Binding this target means covering a greasy, uneven helical surface without neglecting the polar groups at its edge. Prolines, leucines and isoleucines invite apolar side chains, while a nearby glutamine, a histidine, a tryptophan and exposed backbone groups ask for hydrogen bonds or aromatic contact. A binder must settle, position by position, which demand to meet.

The target is an addiction module protein from Gammaproteobacteria, and the sequence shown may be only one of its domains. The binder is a minibinder of 83 residues. All structures here are models, and every reported gain, loss or lack of change is a computed estimate, not a measurement.

Target sequence: MKTLENYPIVELKLIYHLLSAQVPLHPELIESELLRDIQSCLLHQAMIEGIEVSTHEAWTEWLIRK

Starting binder sequence: SEEAERLVEEILEEVREKLSALEELTAESISRIFLAAFARIDEVLANFPPEIIRFFRRVLAKRLSEVYHEVWVKRYLEELARQ

The two are predicted to dock like this:
Amino acid sequence: MKTLENYPIVELKLIYHLLSAQVPLHPELIESELLRDIQSCLLHQAMIEGIEVSTHEAWTEWLIRK
Amino acid sequence: SEEAERLVEEILEEVREKLSALEELTAESISRIFLAAFARIDEVLANFPPEIIRFFRRVLAKRLSEVYHEVWVKRYLEELARQ
């Protein structure tokens, strides 16, 4: 069984980036435990790297960077 | 058009205010706010060609995800600071 920590960060970034853009059309995604766990993992890593996660521009730039 | 772009910005500011005022960011409460925003686009732009309405709905959807992110993360960081 794999945990989120076992997946490459680049893969998690891509999945989150694509799914988060769908939230306005599919608000039920807000309650997804999987999407929430991916978001938490990515937020933690971005904050360690010093990214200003509260601004969408900085967050998005970090998500699309490899 | 410039009028439609101003409408989108007005809608986004109202959405930001409504989301920020929620006690809890639930799928139900957010869905009501987003559906109202899309309905306002449909209503105000009703006389435009359908392809123009679809374009601005896509613009609104993208911007709504950005506003939601910023509201959610701000609350997340405020909660961390209270610990």
């Amino acid at each position: 069984m794999k945990t989120l920590e076992n997946y490459p960060i680049v893969e998690l970034k891509l999945i989150y980036h694509l799914l988060s853009a769908q939230v306005p059309l599919h608000p039920e995604l807000i309650e997804s435990e999987l999407l929430r766990d991916i978001q938490s993992c990515l937020l933690h890593q971005a904050m360690i790297e010093g990214i200003e996660v509260s601004t969408h521009e900085a967050w998005t730039e970090w998500l699309i960077r490899k | 058009s410039e009028e439609a772009e101003r409408l989108v910005e007005e809608i986004l500011e109202e959405v930001r205010e409504k989301l920020s005022a929620l006690e809890e960011l639930t799928a139900e409460s957010i869905s009501r706010i987003f559906l109202a925003a899309f309905a306002r686009i449909d209503e105000v732009l009703a006389n435009f060609p359908p392809e123009i309405i679809r374009f601005f709905r896509r613009v609104l959807a993208k911007r709504l995800s950005e506003v939601y992110h910023e509201v959610w993360v701000k609350r997340y960081l405020e909660e961390l600071a209270r610990q």

Two binder helices formed the starting interface. On helix 2, A27, I30, S31, F34 and F38 faced the target's P24, L25, P27, I30 and E31. On helix 3, L64, S65 and Y68 continued this apolar patch; E66, H69 and E70 met H56, V53 and W59; and W72, V73, Y76 and L77 covered Q39, L43, M47 and the loop at V53 and S54. Each mutant below is compared with the parent, the best design so far.

## Mutant 1: A61T

The binder's A61, on helix 3, made only faint contact with the target's P24 and L25. Threonine is larger and adds a hydroxyl and a methyl group.

The mutant outperformed the parent in silico, and T61 was carried forward. T61 now lay firmly against both P24 and L25, probably because its extra bulk filled space that alanine had left.

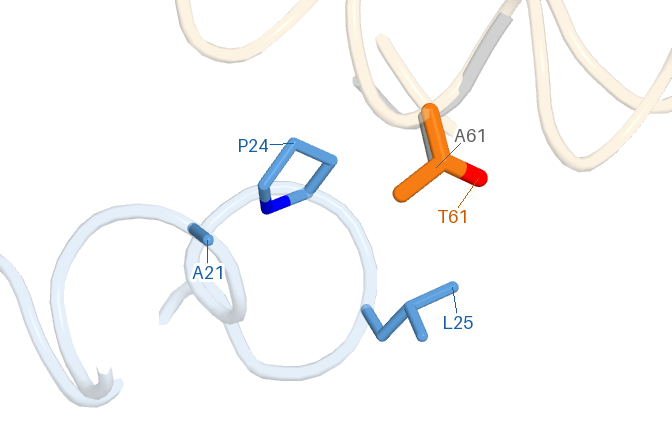
Close-up of A61T with the target's A21, P24 and L25; the old side chain is gray, the new one orange and the target blue. Dashes in these pictures mark polar contacts in a single prediction; only those that persist from model to model count as bonds in the text.

## Mutant 2: H69S

H69, on helix 3, was in a busy spot: its side chain hydrogen-bonded to the backbone of the target's V53 and to W59, and it also lay against H56 and W59. Serine is polar but small, with no ring.

The replacement was predicted to destabilize the complex strongly, so H69 stayed. S69 hydrogen-bonded to the target's Y16 instead, and the binder's E70 lost its hydrogen bond to the backbone of H56. One polar contact probably could not replace histidine's combination of ring and hydrogen bonds.

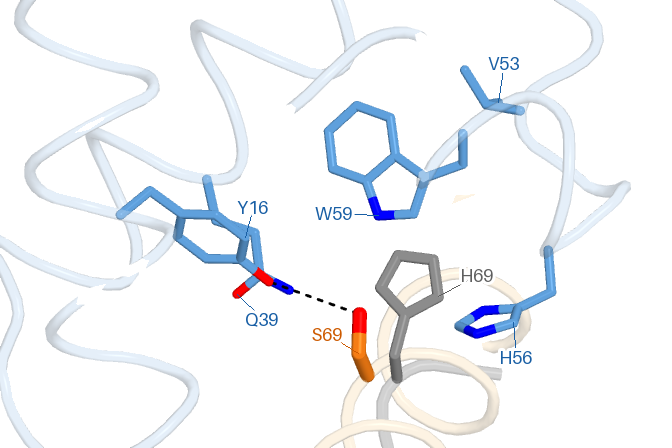
Close-up of H69S with the target's Y16, Q39, V53, H56 and W59.

## Mutant 3: E66L

E66, on helix 3, rested against the target's H56. Leucine is similar in size but exchanges a negative charge for a purely apolar side chain.

By the score, this mutant was far inferior, and E66 was kept. L66 still touched H56, so contact alone does not explain the drop. Losing the charge beside a polar histidine may have mattered; E70's hydrogen bond to the H56 backbone also disappeared.

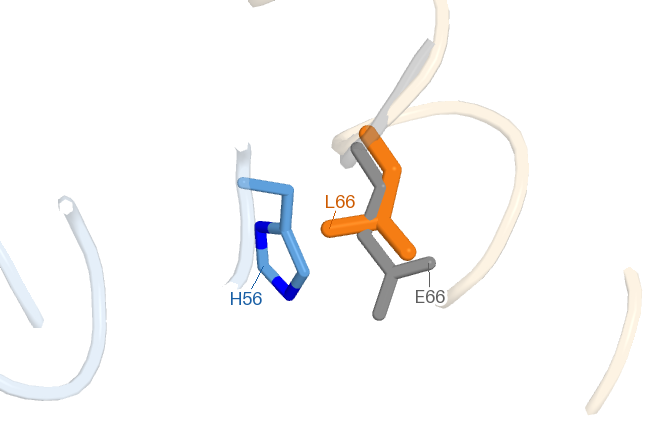
Close-up of E66L beside the target's H56.

## Mutant 4: S65A

S65, on helix 3, sat against the target's P24. Alanine removes only the hydroxyl.

This replacement was predicted to be helpful, and A65 joined T61 in the parent. A65 kept the contact with P24, and the binder's F34 gained one with V23. A small side chain without a polar group plausibly suits the proline better.

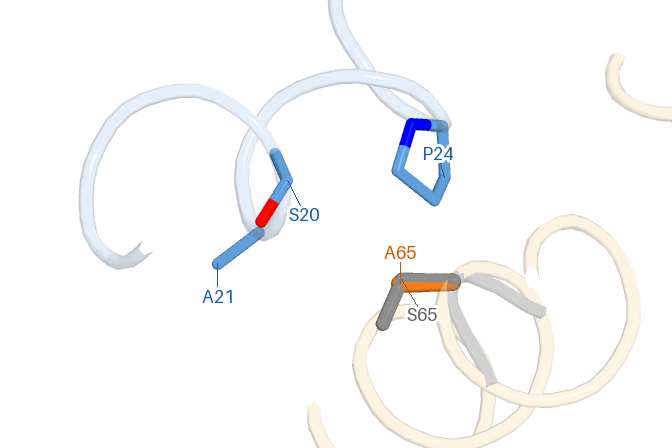
Close-up of S65A with the target's S20, A21 and P24.

## Mutant 5: H69L/V73I

Two helix 3 residues changed together. H69 made the hydrogen bonds and ring contacts already described, while V73 lay against the target's V53 and S54. Both replacements were aliphatic.

The double mutant underperformed the parent in silico by a wide margin, and neither change was kept. The model placed neither new side chain reliably, so no new contacts can be read from it. Leucine's inability to hydrogen-bond may have contributed, but the pair does not show how much each replacement cost.

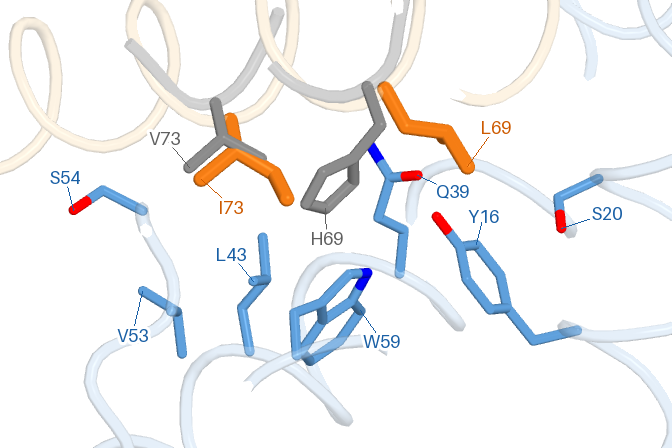
Close-up of H69L/V73I with the target's Y16, S20, Q39, L43, V53, S54 and W59.

## Mutant 6: E70I

E70, on helix 3, used its side chain to hydrogen-bond to the backbone of the target's H56, and also lay against that residue. Isoleucine is apolar and branched.

The replacement was predicted to be harmful, and E70 remained. I70 only grazed S54 and left H56 without its partner. An apolar side chain cannot supply the missing hydrogen bond, which is the likeliest reason.

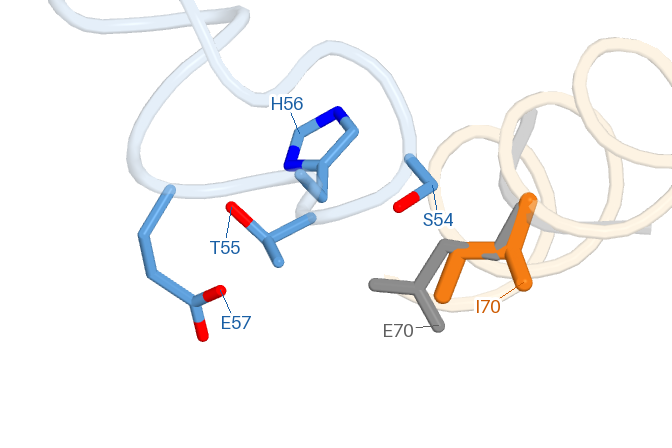
Close-up of E70I with the target's S54, T55, H56 and E57.

## Mutant 7: A27R/Y68L

On helix 2, A27 touched the target's E31 and hydrogen-bonded to it through the binder's own backbone. On helix 3, Y68 lay against V23 and I30. One replacement introduced a long, positively charged side chain; the other removed an aromatic ring.

The pair was inferior to the parent by the score and was dropped. R27 reached P27, E28 and E31, but L68 kept only a slight contact with V23. The lost ring may have outweighed the contacts arginine gained, though the two effects were not separated.

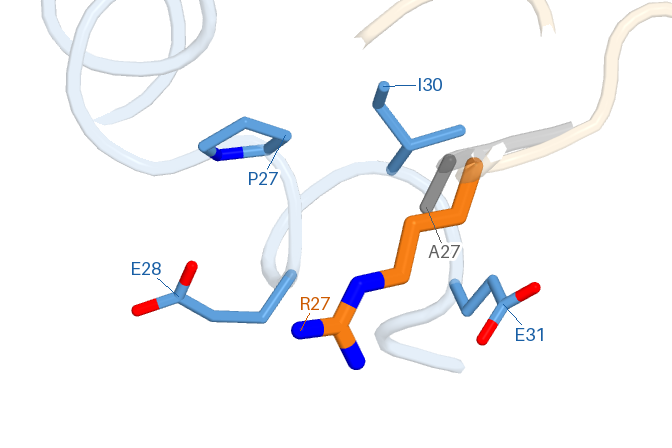
Close-up of A27R with the target's P27, E28, I30 and E31.

## Mutant 8: Y68Q

Here Y68 changed alone, from an aromatic residue touching the target's V23 and I30 to a flexible, polar amide.

The complex was predicted to be much less stable, and Y68 was retained. Q68 still met I30 but not V23. Elsewhere, F34 also lost V23 and H69 lost its hydrogen bond to W59, while W72 gained one to Q39. A polar side chain is probably a poor match for this aliphatic surface.

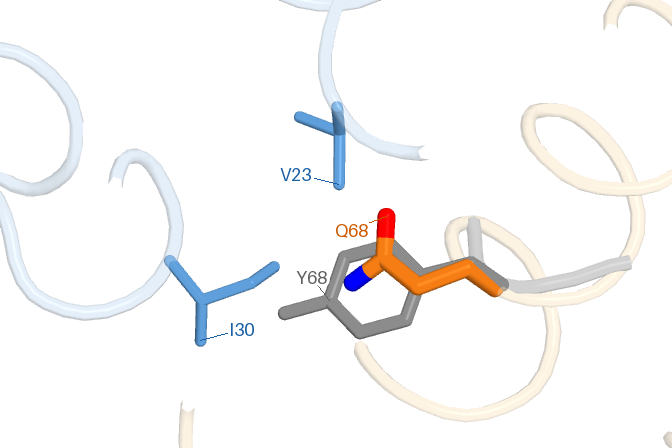
Close-up of Y68Q with the target's V23 and I30.

## Mutant 9: L64K

L64, on helix 3, rested against the target's P24. Lysine is longer and ends in a positive charge.

The mutant fell far below the parent by the score, so L64 stayed. The position of K64 could not be modelled reliably, leaving no trustworthy new contacts. Placing a charge in an apolar patch is the likely problem.

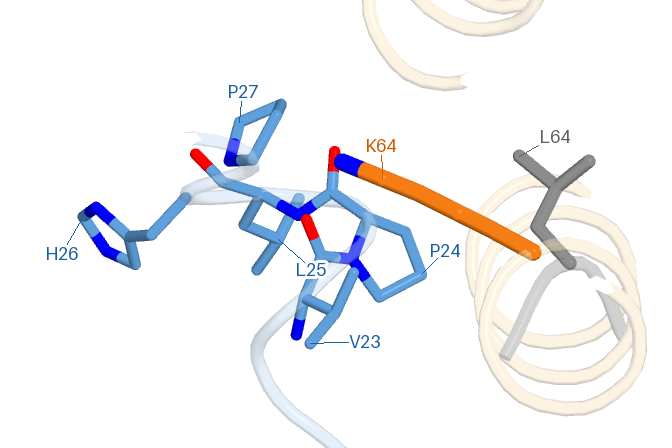
Close-up of L64K, laid onto the earlier design's pose, with the target's V23, P24, L25, H26 and P27.

## Mutant 10: H69G

Glycine removed the side chain of H69 altogether, and with it the means to reach V53, H56 and W59 on the target.

This replacement was predicted to be severely harmful and was rejected. G69 made no lasting contact. V73 picked up L43 and W59, but E66 and E70 lost contacts with H56. Neighboring side chains apparently could not make up for the missing one.

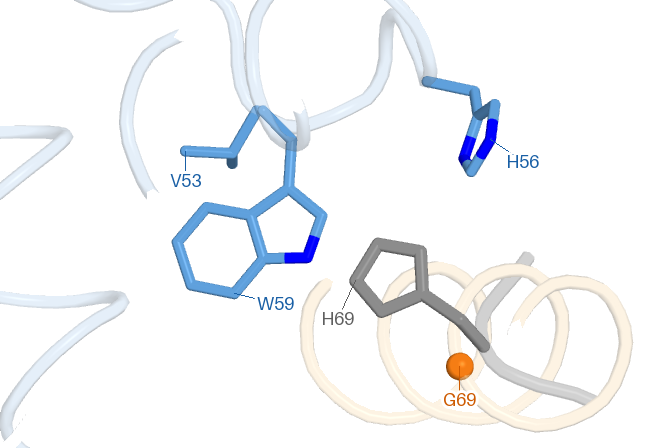
Close-up of H69G with the target's V53, H56 and W59.

## Mutant 11: W72L

W72, on helix 3, spread its large ring over the target's Q39 and L43. Leucine is smaller and wholly apolar.

The mutant underperformed in silico, and W72 was kept. L72 touched Q39 but no longer L43, and E70 lost its contacts with H56. Leucine offers neither a broad ring nor a polar group for Q39, which may explain the result.

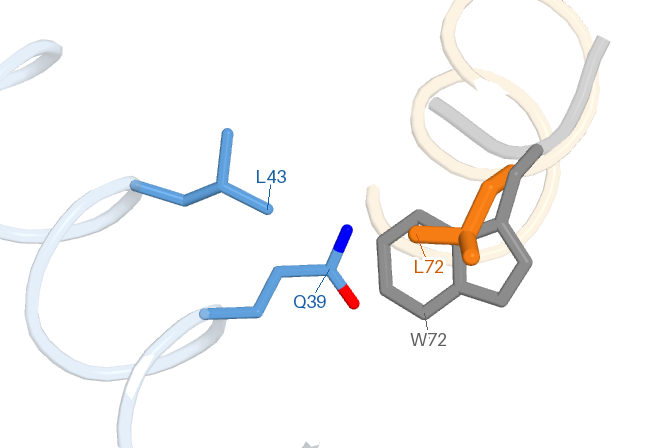
Close-up of W72L with the target's Q39 and L43.

## Mutant 12: H69M

Methionine gave position 69 a long, flexible, largely apolar side chain in place of the histidine that bonded to V53 and W59.

It was predicted to destabilize the complex markedly, and H69 again stayed. The model could not settle on a position for M69. Length without histidine's ring and hydrogen bonds was probably not enough.

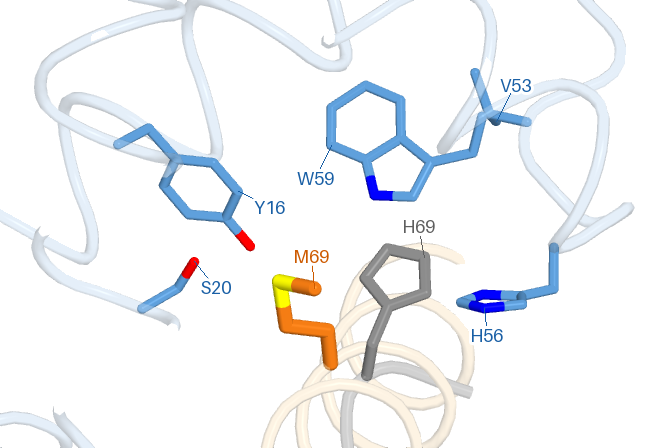
Close-up of H69M with the target's Y16, S20, V53, H56 and W59.

## Mutant 13: E70R

At position 70, arginine kept a charge but reversed its sign, where E70 had bonded to the backbone of the target's H56.

By the score this was inferior, and E70 was retained. R70 made only a weak contact with S54. Being polar was evidently not sufficient; the change of charge is a plausible cause.

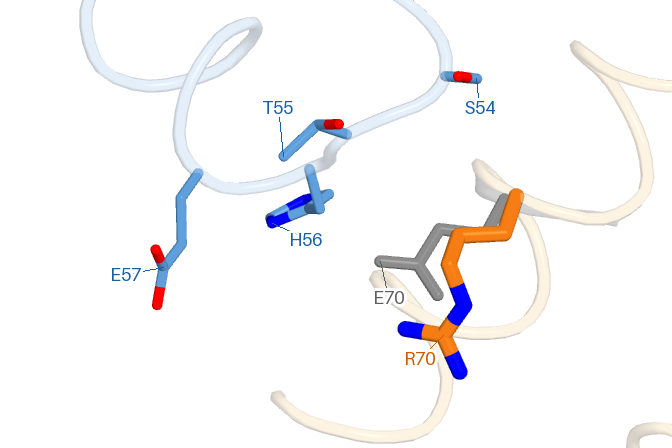
Close-up of E70R with the target's S54, T55, H56 and E57.

## Mutant 14: F38Y/W72N

F38, on helix 2, lay against the target's L25, and W72 covered Q39 and L43. Tyrosine adds a hydroxyl to the ring at 38; asparagine replaces a large ring at 72 with a compact amide.

The double mutant was superior to the parent by the score, and both replacements were carried forward. Y38 only skimmed P24 and L25, while N72 hydrogen-bonded to Q39 and V73 gained L43. An amide facing a polar glutamine is a reasonable explanation, but the pair does not show which replacement helped.

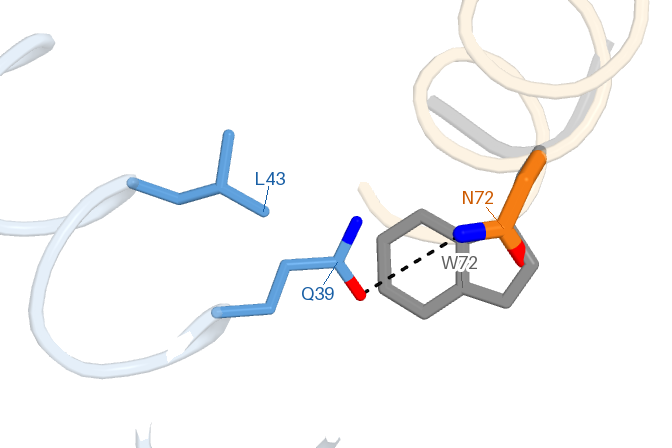
Close-up of W72N with the target's Q39 and L43.

## Mutant 15: N72T

The parent's N72 now hydrogen-bonded to the target's Q39. Threonine is also polar, but carries a hydroxyl and a methyl instead of an amide.

The replacement was predicted to be strongly harmful, and N72 stayed. T72 kept the hydrogen bond to Q39, so the contacts at this position do not explain the fall. E70, however, lost its contacts with H56.

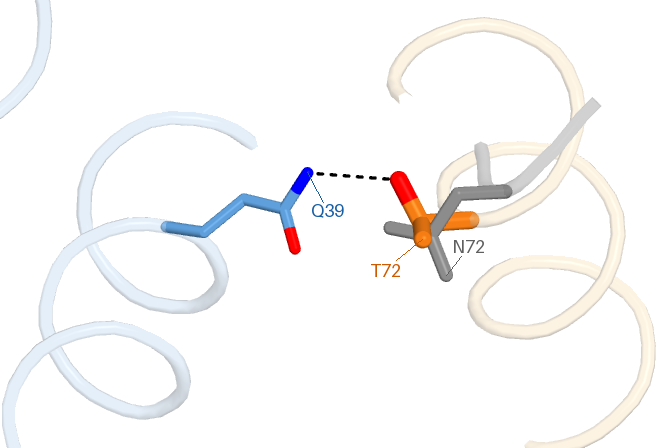
Close-up of N72T beside the target's Q39.

## Mutant 16: I30W

The binder's I30, on helix 2, sat against the target's P27 and its I30. Tryptophan is much larger and aromatic.

The mutant was predicted to be less stable than the parent, so the binder kept I30. W30 still met the target's I30 but not P27; A27 lost its backbone hydrogen bond to E31, and E70 its contacts with H56. The added bulk probably fitted poorly.

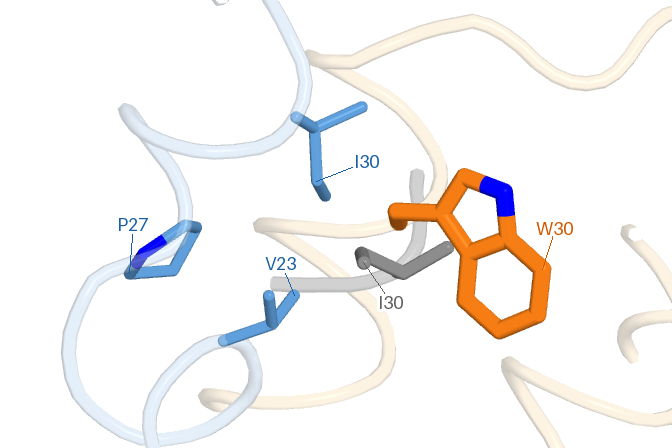
Close-up of I30W with the target's V23, P27 and I30.

## The final design and what this target wants

The best design was the parent carrying A61T, S65A, F38Y and W72N. It was predicted to be far better than the starting binder.

Final binder sequence: SEEAERLVEEILEEVREKLSALEELTAESISRIFLAAYARIDEVLANFPPEIIRFFRRVLTKRLAEVYHEVNVKRYLEELARQ

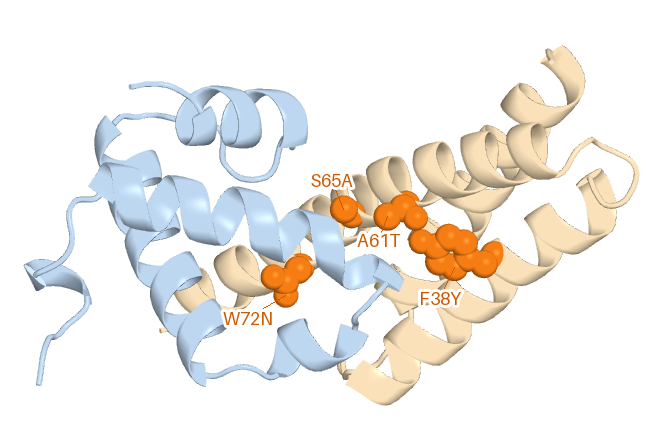
The whole final complex, with the target pale blue, the binder pale orange and the side chains that differ from the start shown as orange spheres.

The predictions favor an apolar center with exact polar contacts at its edge. Around the target's P24 and L25, they favor leucine at 64, threonine at 61 and alanine at 65, and they disfavor lysine at 64. Against V23 and I30, they favor tyrosine at 68: glutamine was much worse alone, and leucine was worse in a pair. Isoleucine at 30 is preferred to bulky tryptophan.

At the edge, histidine at 69 looks most demanding. Serine, glycine and methionine each scored far worse, as did leucine alongside V73I. Glutamate is favored at 66 and 70, near H56. Every mutant in which E70 lost its hydrogen bond to the H56 backbone scored worse, although this does not prove that the loss was the cause.

At 72, asparagine facing Q39 is favored over threonine, but its advantage over tryptophan was seen only together with F38Y. The broader lesson is to match each side chain to its surroundings, and not to assume that a retained contact or hydrogen bond preserves the predicted stability.